# Reading the interface of a minibinder against RsfS

## The starting design

The target is ribosomal silencing factor RsfS, a protein that keeps the two ribosomal subunits from joining. All structures and binding effects described here are computed, and none has been measured.

Target sequence: MTDTQFASLVNQHPAHQQLTTCLDIVQDALDDLKAKNITVLDVADMTEVMERIVIAEGTSTRHLKAVADHVAMKAKQAGFNPIGVEGQGTSDWTLIDLGAVVVHVMMPQARTFYDLEGLWQGESQRERIEKTS

Starting binder, 89 residues: SKYEKLLDMIFDHMHKFALKAIKEEGLSKDDVESVEERVELDEEDGAKIFILTVRLKNGRVVVVRARLTKELRVVPGISTEWYNEDELN

Structure prediction before any mutation:
Amino acid sequence: MTDTQFASLVNQHPAHQQLTTCLDIVQDALDDLKAKNITVLDVADMTEVMERIVIAEGTSTRHLKAVADHVAMKAKQAGFNPIGVEGQGTSDWTLIDLGAVVVHVMMPQARTFYDLEGLWQGESQRERIEKTS
Amino acid sequence: SKYEKLLDMIFDHMHKFALKAIKEEGLSKDDVESVEERVELDEEDGAKIFILTVRLKNGRVVVVRARLTKELRVVPGISTEWYNEDELN
Repeated sequence: MTDTQFASLVNQHPAHQQLTTCLDIVQDALDDLKAKNITVLDVADMTEVMERIVIAEGTSTRHLKAVADHVAMKAKQAGFNPIGVEGQGTSDWTLIDLGAVVVHVMMPQARTFYDLEGLWQGESQRERIEKTS
Repeated sequence: SKYEKLLDMIFDHMHKFALKAIKEEGLSKDDVESVEERVELDEEDGAKIFILTVRLKNGRVVVVRARLTKELRVVPGISTEWYNEDELN
């Protein structure tokens, strides 16, 4: 199936159309600068404060910064002004908050260490520390 | 409530960092005396500071801190720090 004509082929709910457009902008921006290992997590049923989390990798701290800046710029140009940007003073993790979509650009080691995917997929409970009786 | 579930998810995740730090010191869950979970408000920007304090039987304490924006986004920089019990008064 070809998806070359959005307006003519799909009768989309306005909220769905807005989310899909934002995700397309983000994924295109990540691809523009060759961000690696792009993963999209659907978190709408876990929280009401966002619907999607996008996680991608930079290959160096300079690349990470360039990717994060590019995502923020492209989102802004498309009408999705960032609500906030966090972590710009760090070298290994920047967050771009677009409301329904939150983008994390991380160094590979930080991605593994902080394990945001485990947080949102519910794997943390396997390791919970219990009080001794 | 969905907010309470989010808090549980965040603390569950923070337990993983505490356990990792404990294991790196050659200790295990059996060495834990108590666990405390607390949320503080940063009055300057409305952020929430999640604090997990794990006290060990040997008098050491590991503290994990995570910061969420007022929009409940996890801010870069989850920290794990060790203390002696005397240091936390």

The binder's first helix lies along the target's F113, Y114, L119 and W120 and forms salt bridges with the target's D115, E127 and R128. A binder loop, running from T69 to I78, reaches across the target's strands around E86, W93 and D97. Each trial changes the current lead, the best design so far, and is compared with it.

## Helix 1 and the loop across the target's strands

Trial 1. Does H15F+V74D+P76V strengthen the binder's hold on the target?

Result: No, predicted binding gets much weaker. In the starting design, H15 hydrogen-bonds to the backbone of target I129, V74 grazes a largely hydrophobic patch including target W93 and L95, and P76 rests on target E86, G87 and W93. The variant has no reliable pose. A charge beside that patch could be costly, but no single change can be blamed.

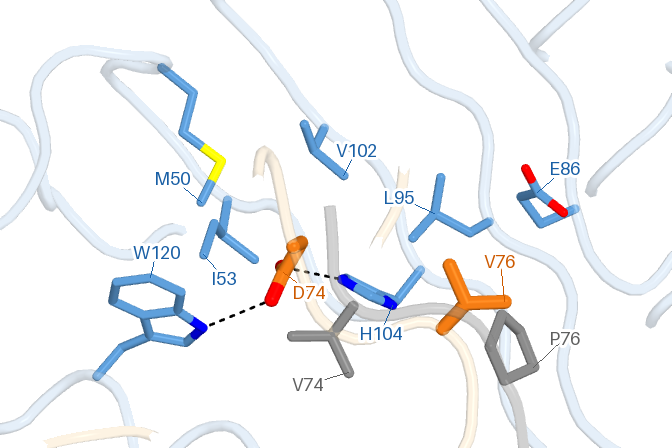
V74D and P76V near target E86, L95, V102 and H104, with old side chains gray, new ones orange and target residues blue. The close-ups each come from a single predicted structure, whose polar contacts are dashed; some don't hold up in repeat predictions, and the text doesn't count them.

Trial 2. Does I10M+F17M+V74S do anything to binding at all?

Result: Yes, it is predicted to weaken it. In the current lead, I10 sits against target L119 and F17 against target F113 and Y114. Flexible methionines may fit these surfaces less snugly, and serine makes position 74 polar. The variant cannot be placed with confidence, so these remain guesses.

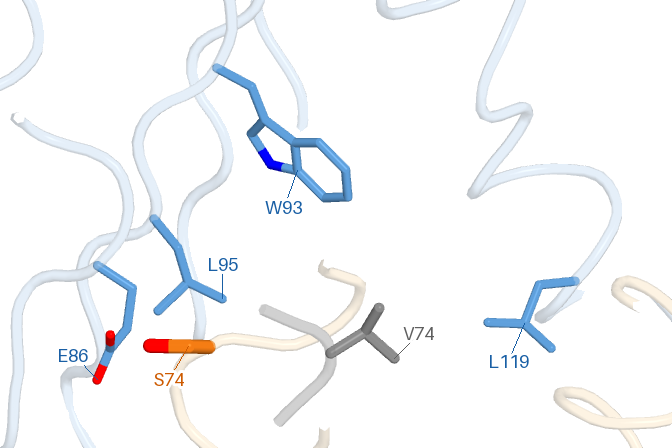
V74S, overlaid on the earlier design's pose, near target E86, W93, L95 and L119.

Trial 3. Does H15E help or hurt?

Result: Neither, in the prediction. Histidine packs against target R128 and I129 and hydrogen-bonds to the I129 backbone. Glutamate instead forms a salt bridge with target K131, while binder E37 loses its bridge to target R128. Gains and losses appear to cancel, and the starting design remains the current lead.

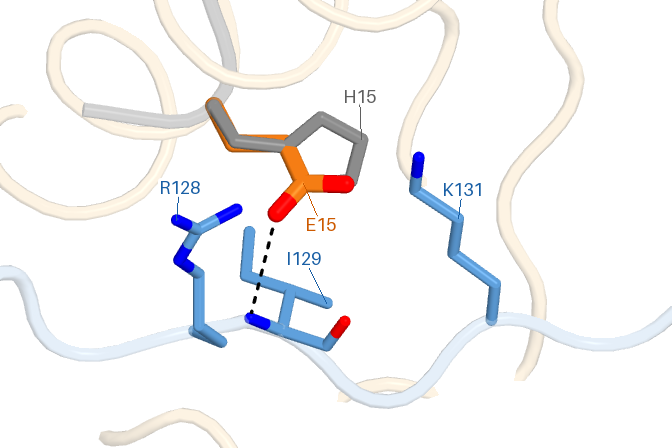
H15E beside target R128, I129 and K131.

Trial 4. Does P76M tighten the binder's grip?

Result: No, modelled binding gets weaker. Methionine keeps the contact with target E86 but loses G87 and W93. Elsewhere, binder I10 leaves target L119 and binder T69 leaves target E86, despite gains at binder D8 and R73. Proline's compact, rigid ring probably both fits this spot and shapes the loop.

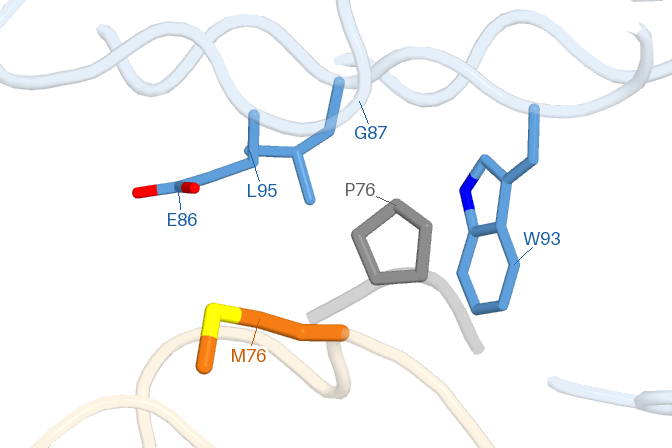
P76M beside target E86, G87, W93 and L95.

Trial 5. Does I78F affect binding at all?

Result: Not really, it is predicted to be neutral. Both isoleucine and phenylalanine lean on target Y114. This loop position seems to accept either hydrophobic shape, with no evident reward for an aromatic ring, and I78 stays.

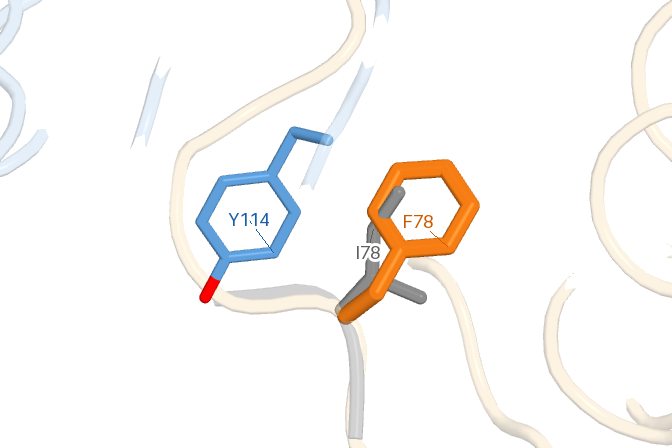
I78F beside target Y114.

Trial 6. Is D12E+K57Y+R73S a help or a hindrance?

Result: It hurts predicted binding badly. R73 normally forms a salt bridge with target D97, hydrogen-bonds to the backbone of target V49 and G99, and lies against target L95 and V102. Serine has neither the reach nor the charge for this, making it the likeliest reason that no dependable pose emerges. However, D12, which pairs with target R128, and K57, which has no lasting contact, change too.

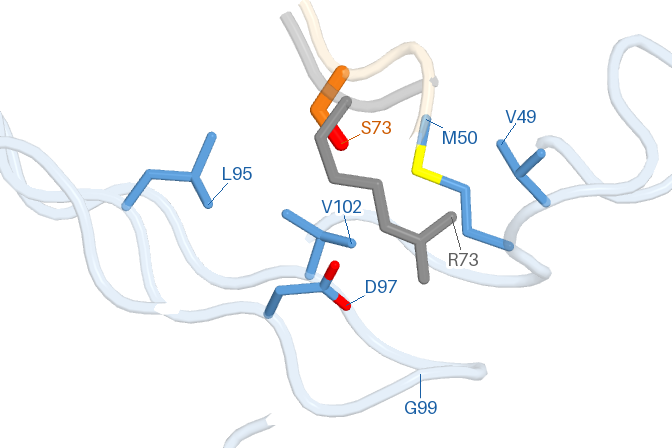
R73S among target V49, M50, L95, D97, G99 and V102.

## Strand 4, helix 1 and the loop contacts

Trial 7. Does S79T strengthen the binder's hold?

Result: Yes, predicted binding strengthens, and this variant becomes the current lead. Neither residue at this strand 4 position stays in touch with the target, so contacts do not explain the gain. Threonine's branched side chain suits strands and may steady the binder next to I78.

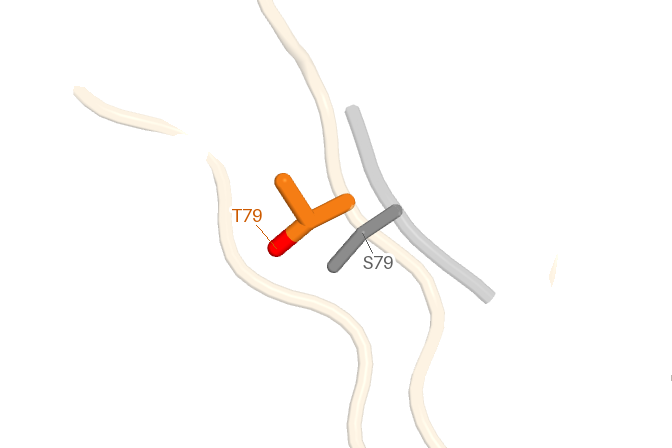
S79T, with no target residue near enough to draw.

Trial 8. Does Y3F make any difference to binding?

Result: Yes, it is predicted to weaken it greatly. The change removes only a hydroxyl from a helix 1 residue with no persistent target contact, yet the complex can no longer be modelled confidently. The hydroxyl might matter within the binder, but the contacts offer no explanation.

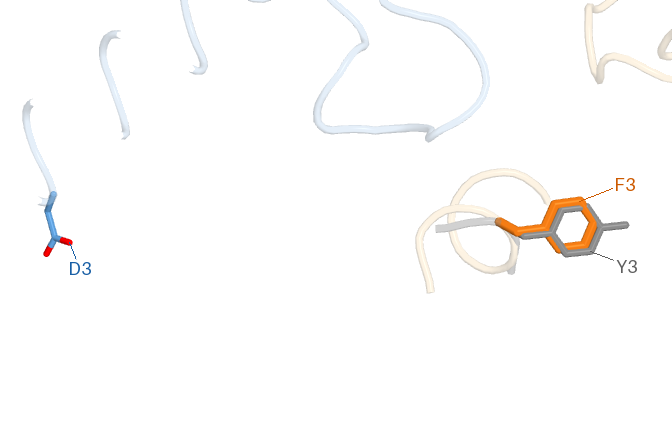
Binder change Y3F near target D3.

Trial 9. Does F11D help or hurt?

Result: It hurts, with a large predicted loss and no trustworthy pose. F11 only brushes target R128, which might seem an inviting partner for aspartate. The ring may instead be needed to pack helix 1 into the binder's own fold, a job that a small, charged side chain does poorly.

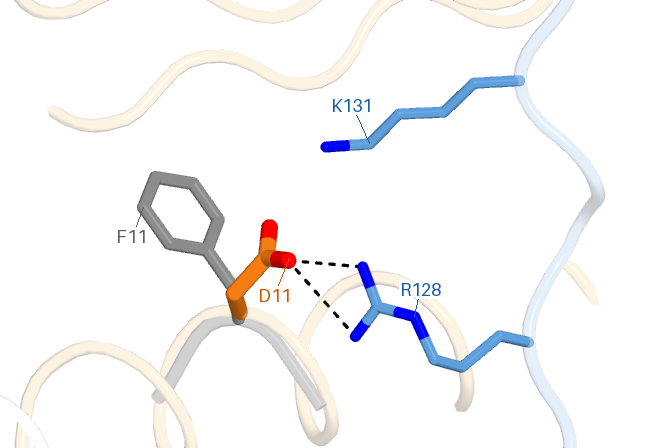
F11D near target R128 and K131.

Trial 10. Does D12N+V32I+P76Y give the binder a firmer hold?

Result: No, computed binding gets much weaker. N12 trades the salt bridge with target R128 for a hydrogen bond, while I32 touches target I129 just as valine does. Y76 keeps target E86 and L95 but loses G87 and W93, and binder I10, T69 and E71 also lose contacts. The resemblance to P76M suggests that replacing proline contributes, though the lost charge may matter too.

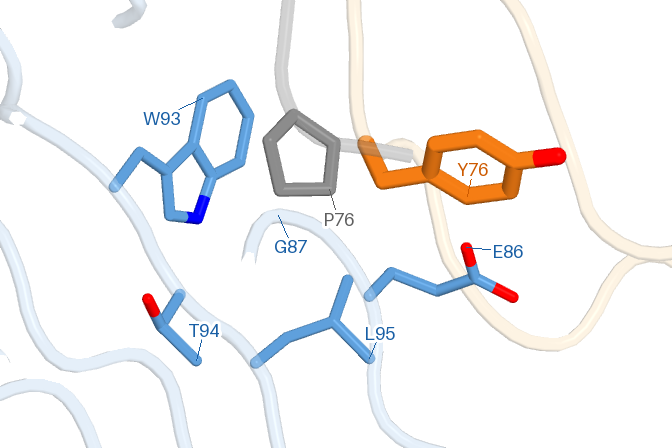
P76Y beside target E86, G87, W93, T94 and L95.

Trial 11. Does D42N+E71Y+V75S do anything to binding?

Result: Yes, it is predicted to strengthen it, and all three changes join the current lead. Y71 keeps the packing on target I83 while removing a negative charge close to target D97. S75 touches target E86 more lightly than valine does, and binder R67 gains a salt bridge to that residue. Position 42, in strand 1, has no steady contact either way. Relief of charge repulsion is plausible, but no change is tested alone.

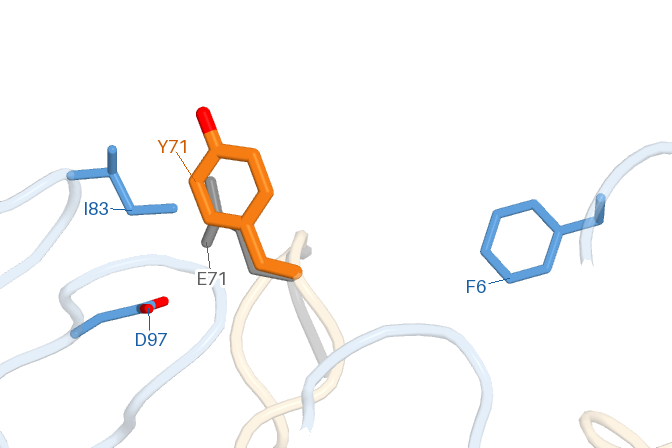
E71Y near target F6, I83 and D97.

## The binder's strands and the rim of the interface

Trial 12. Does K48L help or hurt?

Result: It hurts predicted binding. Neither side chain at this strand 2 position holds a target contact, so the interface gives no reason. Leucine may be a poor substitute for a charge on the binder's surface.

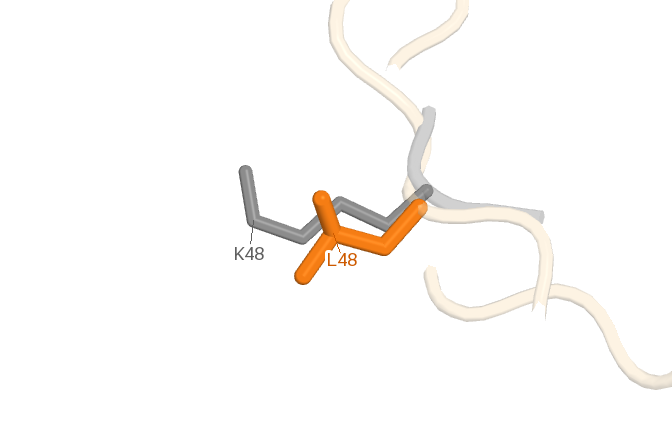
K48L, with no target residue close enough to show.

Trial 13. Does K23L+K29F+R67Y strengthen the hold on the target?

Result: No, binding is expected to be far weaker. In the current lead, K23 in helix 1 and K29 in the following loop form salt bridges with target E127, and R67 in strand 3 forms one with target E86. Uncharged replacements cannot make these pairings, which may be why no convincing pose appears. Their individual shares are unknown.

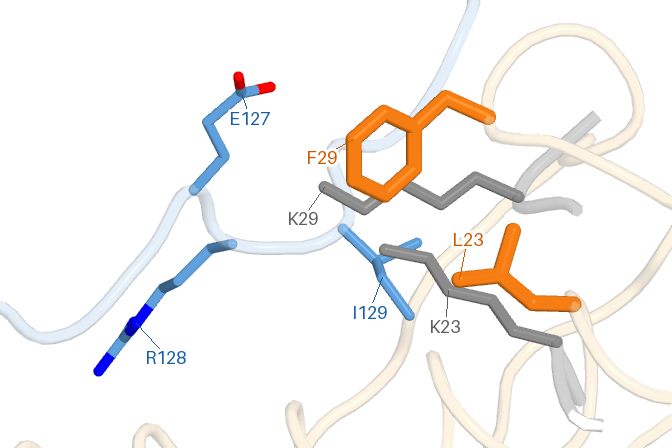
K29F and K23L near target E127, R128 and I129.

Trial 14. Does V39I have any effect on binding?

Result: Yes, modelled binding strengthens, and the change is carried into the current lead. This strand 1 position has no sustained target contact before or after. Isoleucine's extra carbon may fill space within the binder, though the contacts cannot confirm that.

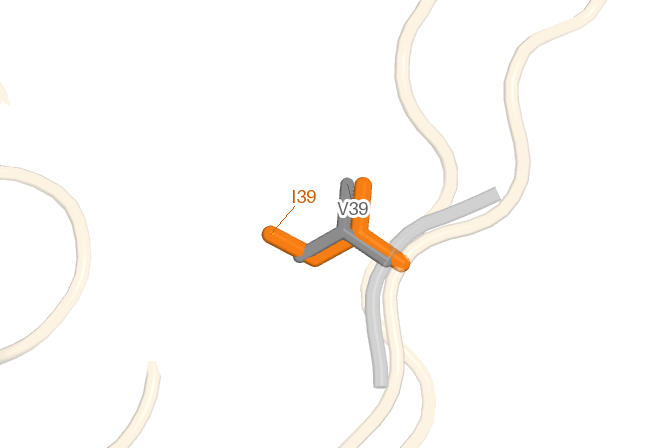
V39I, with no target residue within drawing range.

Trial 15. Does I22M help or hurt?

Result: Neither, as predicted binding holds level. Both side chains only skim target I129 from helix 1. Exchanging one hydrophobic residue for another at so light a contact seems to matter little, and I22 stays.

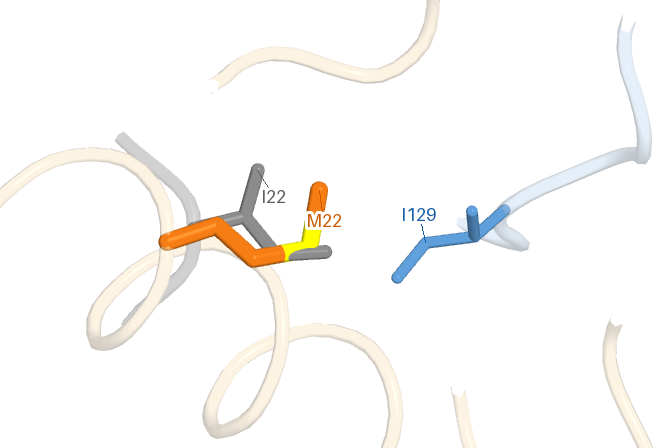
I22M near target I129.

Trial 16. Does D86E improve the binder's grip?

Result: No, predicted binding stays roughly where it is. This binder loop residue keeps its negative charge and still has no regular partner on the target. The change is not kept.

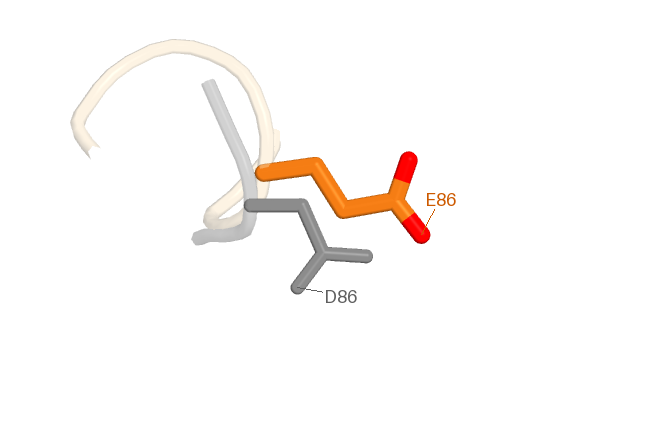
Binder change D86E, with no target residue near enough to draw.

Trial 17. Does V61A do anything to binding at all?

Result: Not really, it is neutral in the prediction. Neither residue at this strand 3 position engages the target steadily, and the binder appears to tolerate the smaller one. The current lead retains valine.

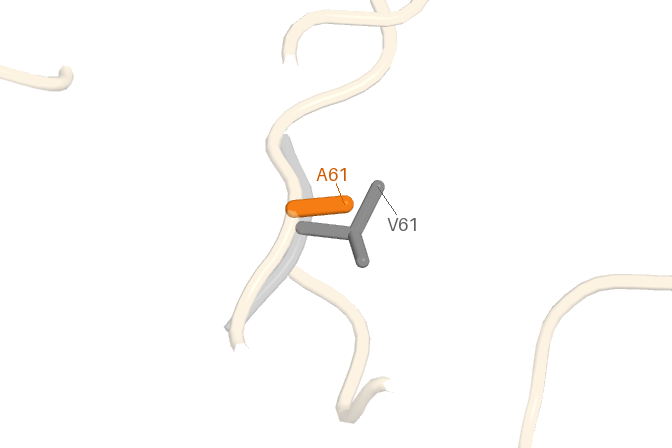
V61A, with no target residue close enough to show.

Trial 18. Does K2A help or hurt?

Result: It hurts computed binding. From the start of helix 1, lysine hydrogen-bonds to the backbone of target A44 and lies along target T47 and E48. Alanine keeps only the E48 contact, which suggests that this acidic loop favors a long side chain with a hydrogen-bond donor at its tip.

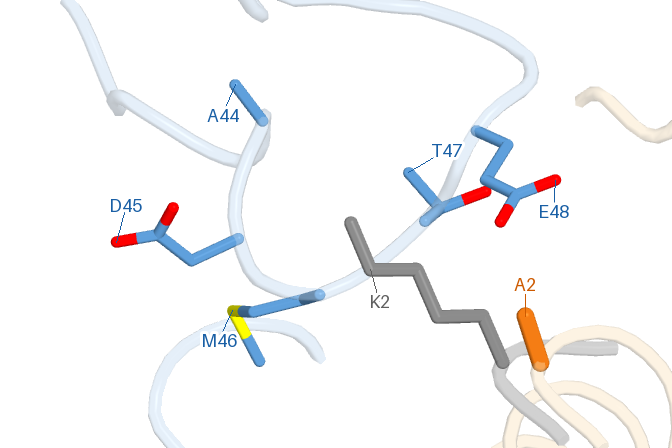
K2A beside target A44, D45, M46, T47 and E48.

## What RsfS wants from a binder

The best design comes from trial 14 and carries V39I+D42N+E71Y+V75S+S79T. It has a confidently modelled interface and is predicted to bind far better than the starting design.

Final sequence: SKYEKLLDMIFDHMHKFALKAIKEEGLSKDDVESVEERIELNEEDGAKIFILTVRLKNGRVVVVRARLTKYLRVSPGITTEWYNEDELN

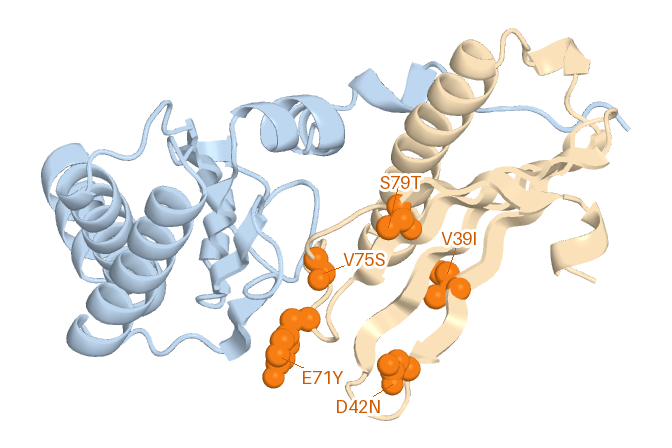
The final complex, with the target pale blue, the binder pale orange and side chains that differ from the start as orange spheres.

Along helix 1, the predictions favor hydrophobic side chains at binder L6, M9, I10 and F17, covering target W120, L119, F113 and Y114. Binder L19, V32, V35 and V54 gather around target I129. Polar groups border this surface: binder K2 and H13 hydrogen-bond to the target backbone, binder K16 pairs with target D115, and binder D12 and E37 pair with target R128. Many of these positions are never varied alone, so their roles rest on the modelled structure.

Across the target's strands, the favored arrangement has a long, positive R73 reaching target D97, a nonpolar V74 and a compact P76 against target W93, and R67 paired with target E86. An uncharged Y71 rests on target I83, and position 78 accepts isoleucine or phenylalanine against target Y114.

The predictions argue against replacing P76 with bulkier residues or trimming K2. Less certainly, because the changes come in groups, they disfavor a polar residue at position 74 and the removal of positive charges facing target E86, D97 and E127. Residues with little or no target contact also matter: the predictions favor keeping binder Y3, F11 and K48, and choosing isoleucine at 39 and threonine at 79.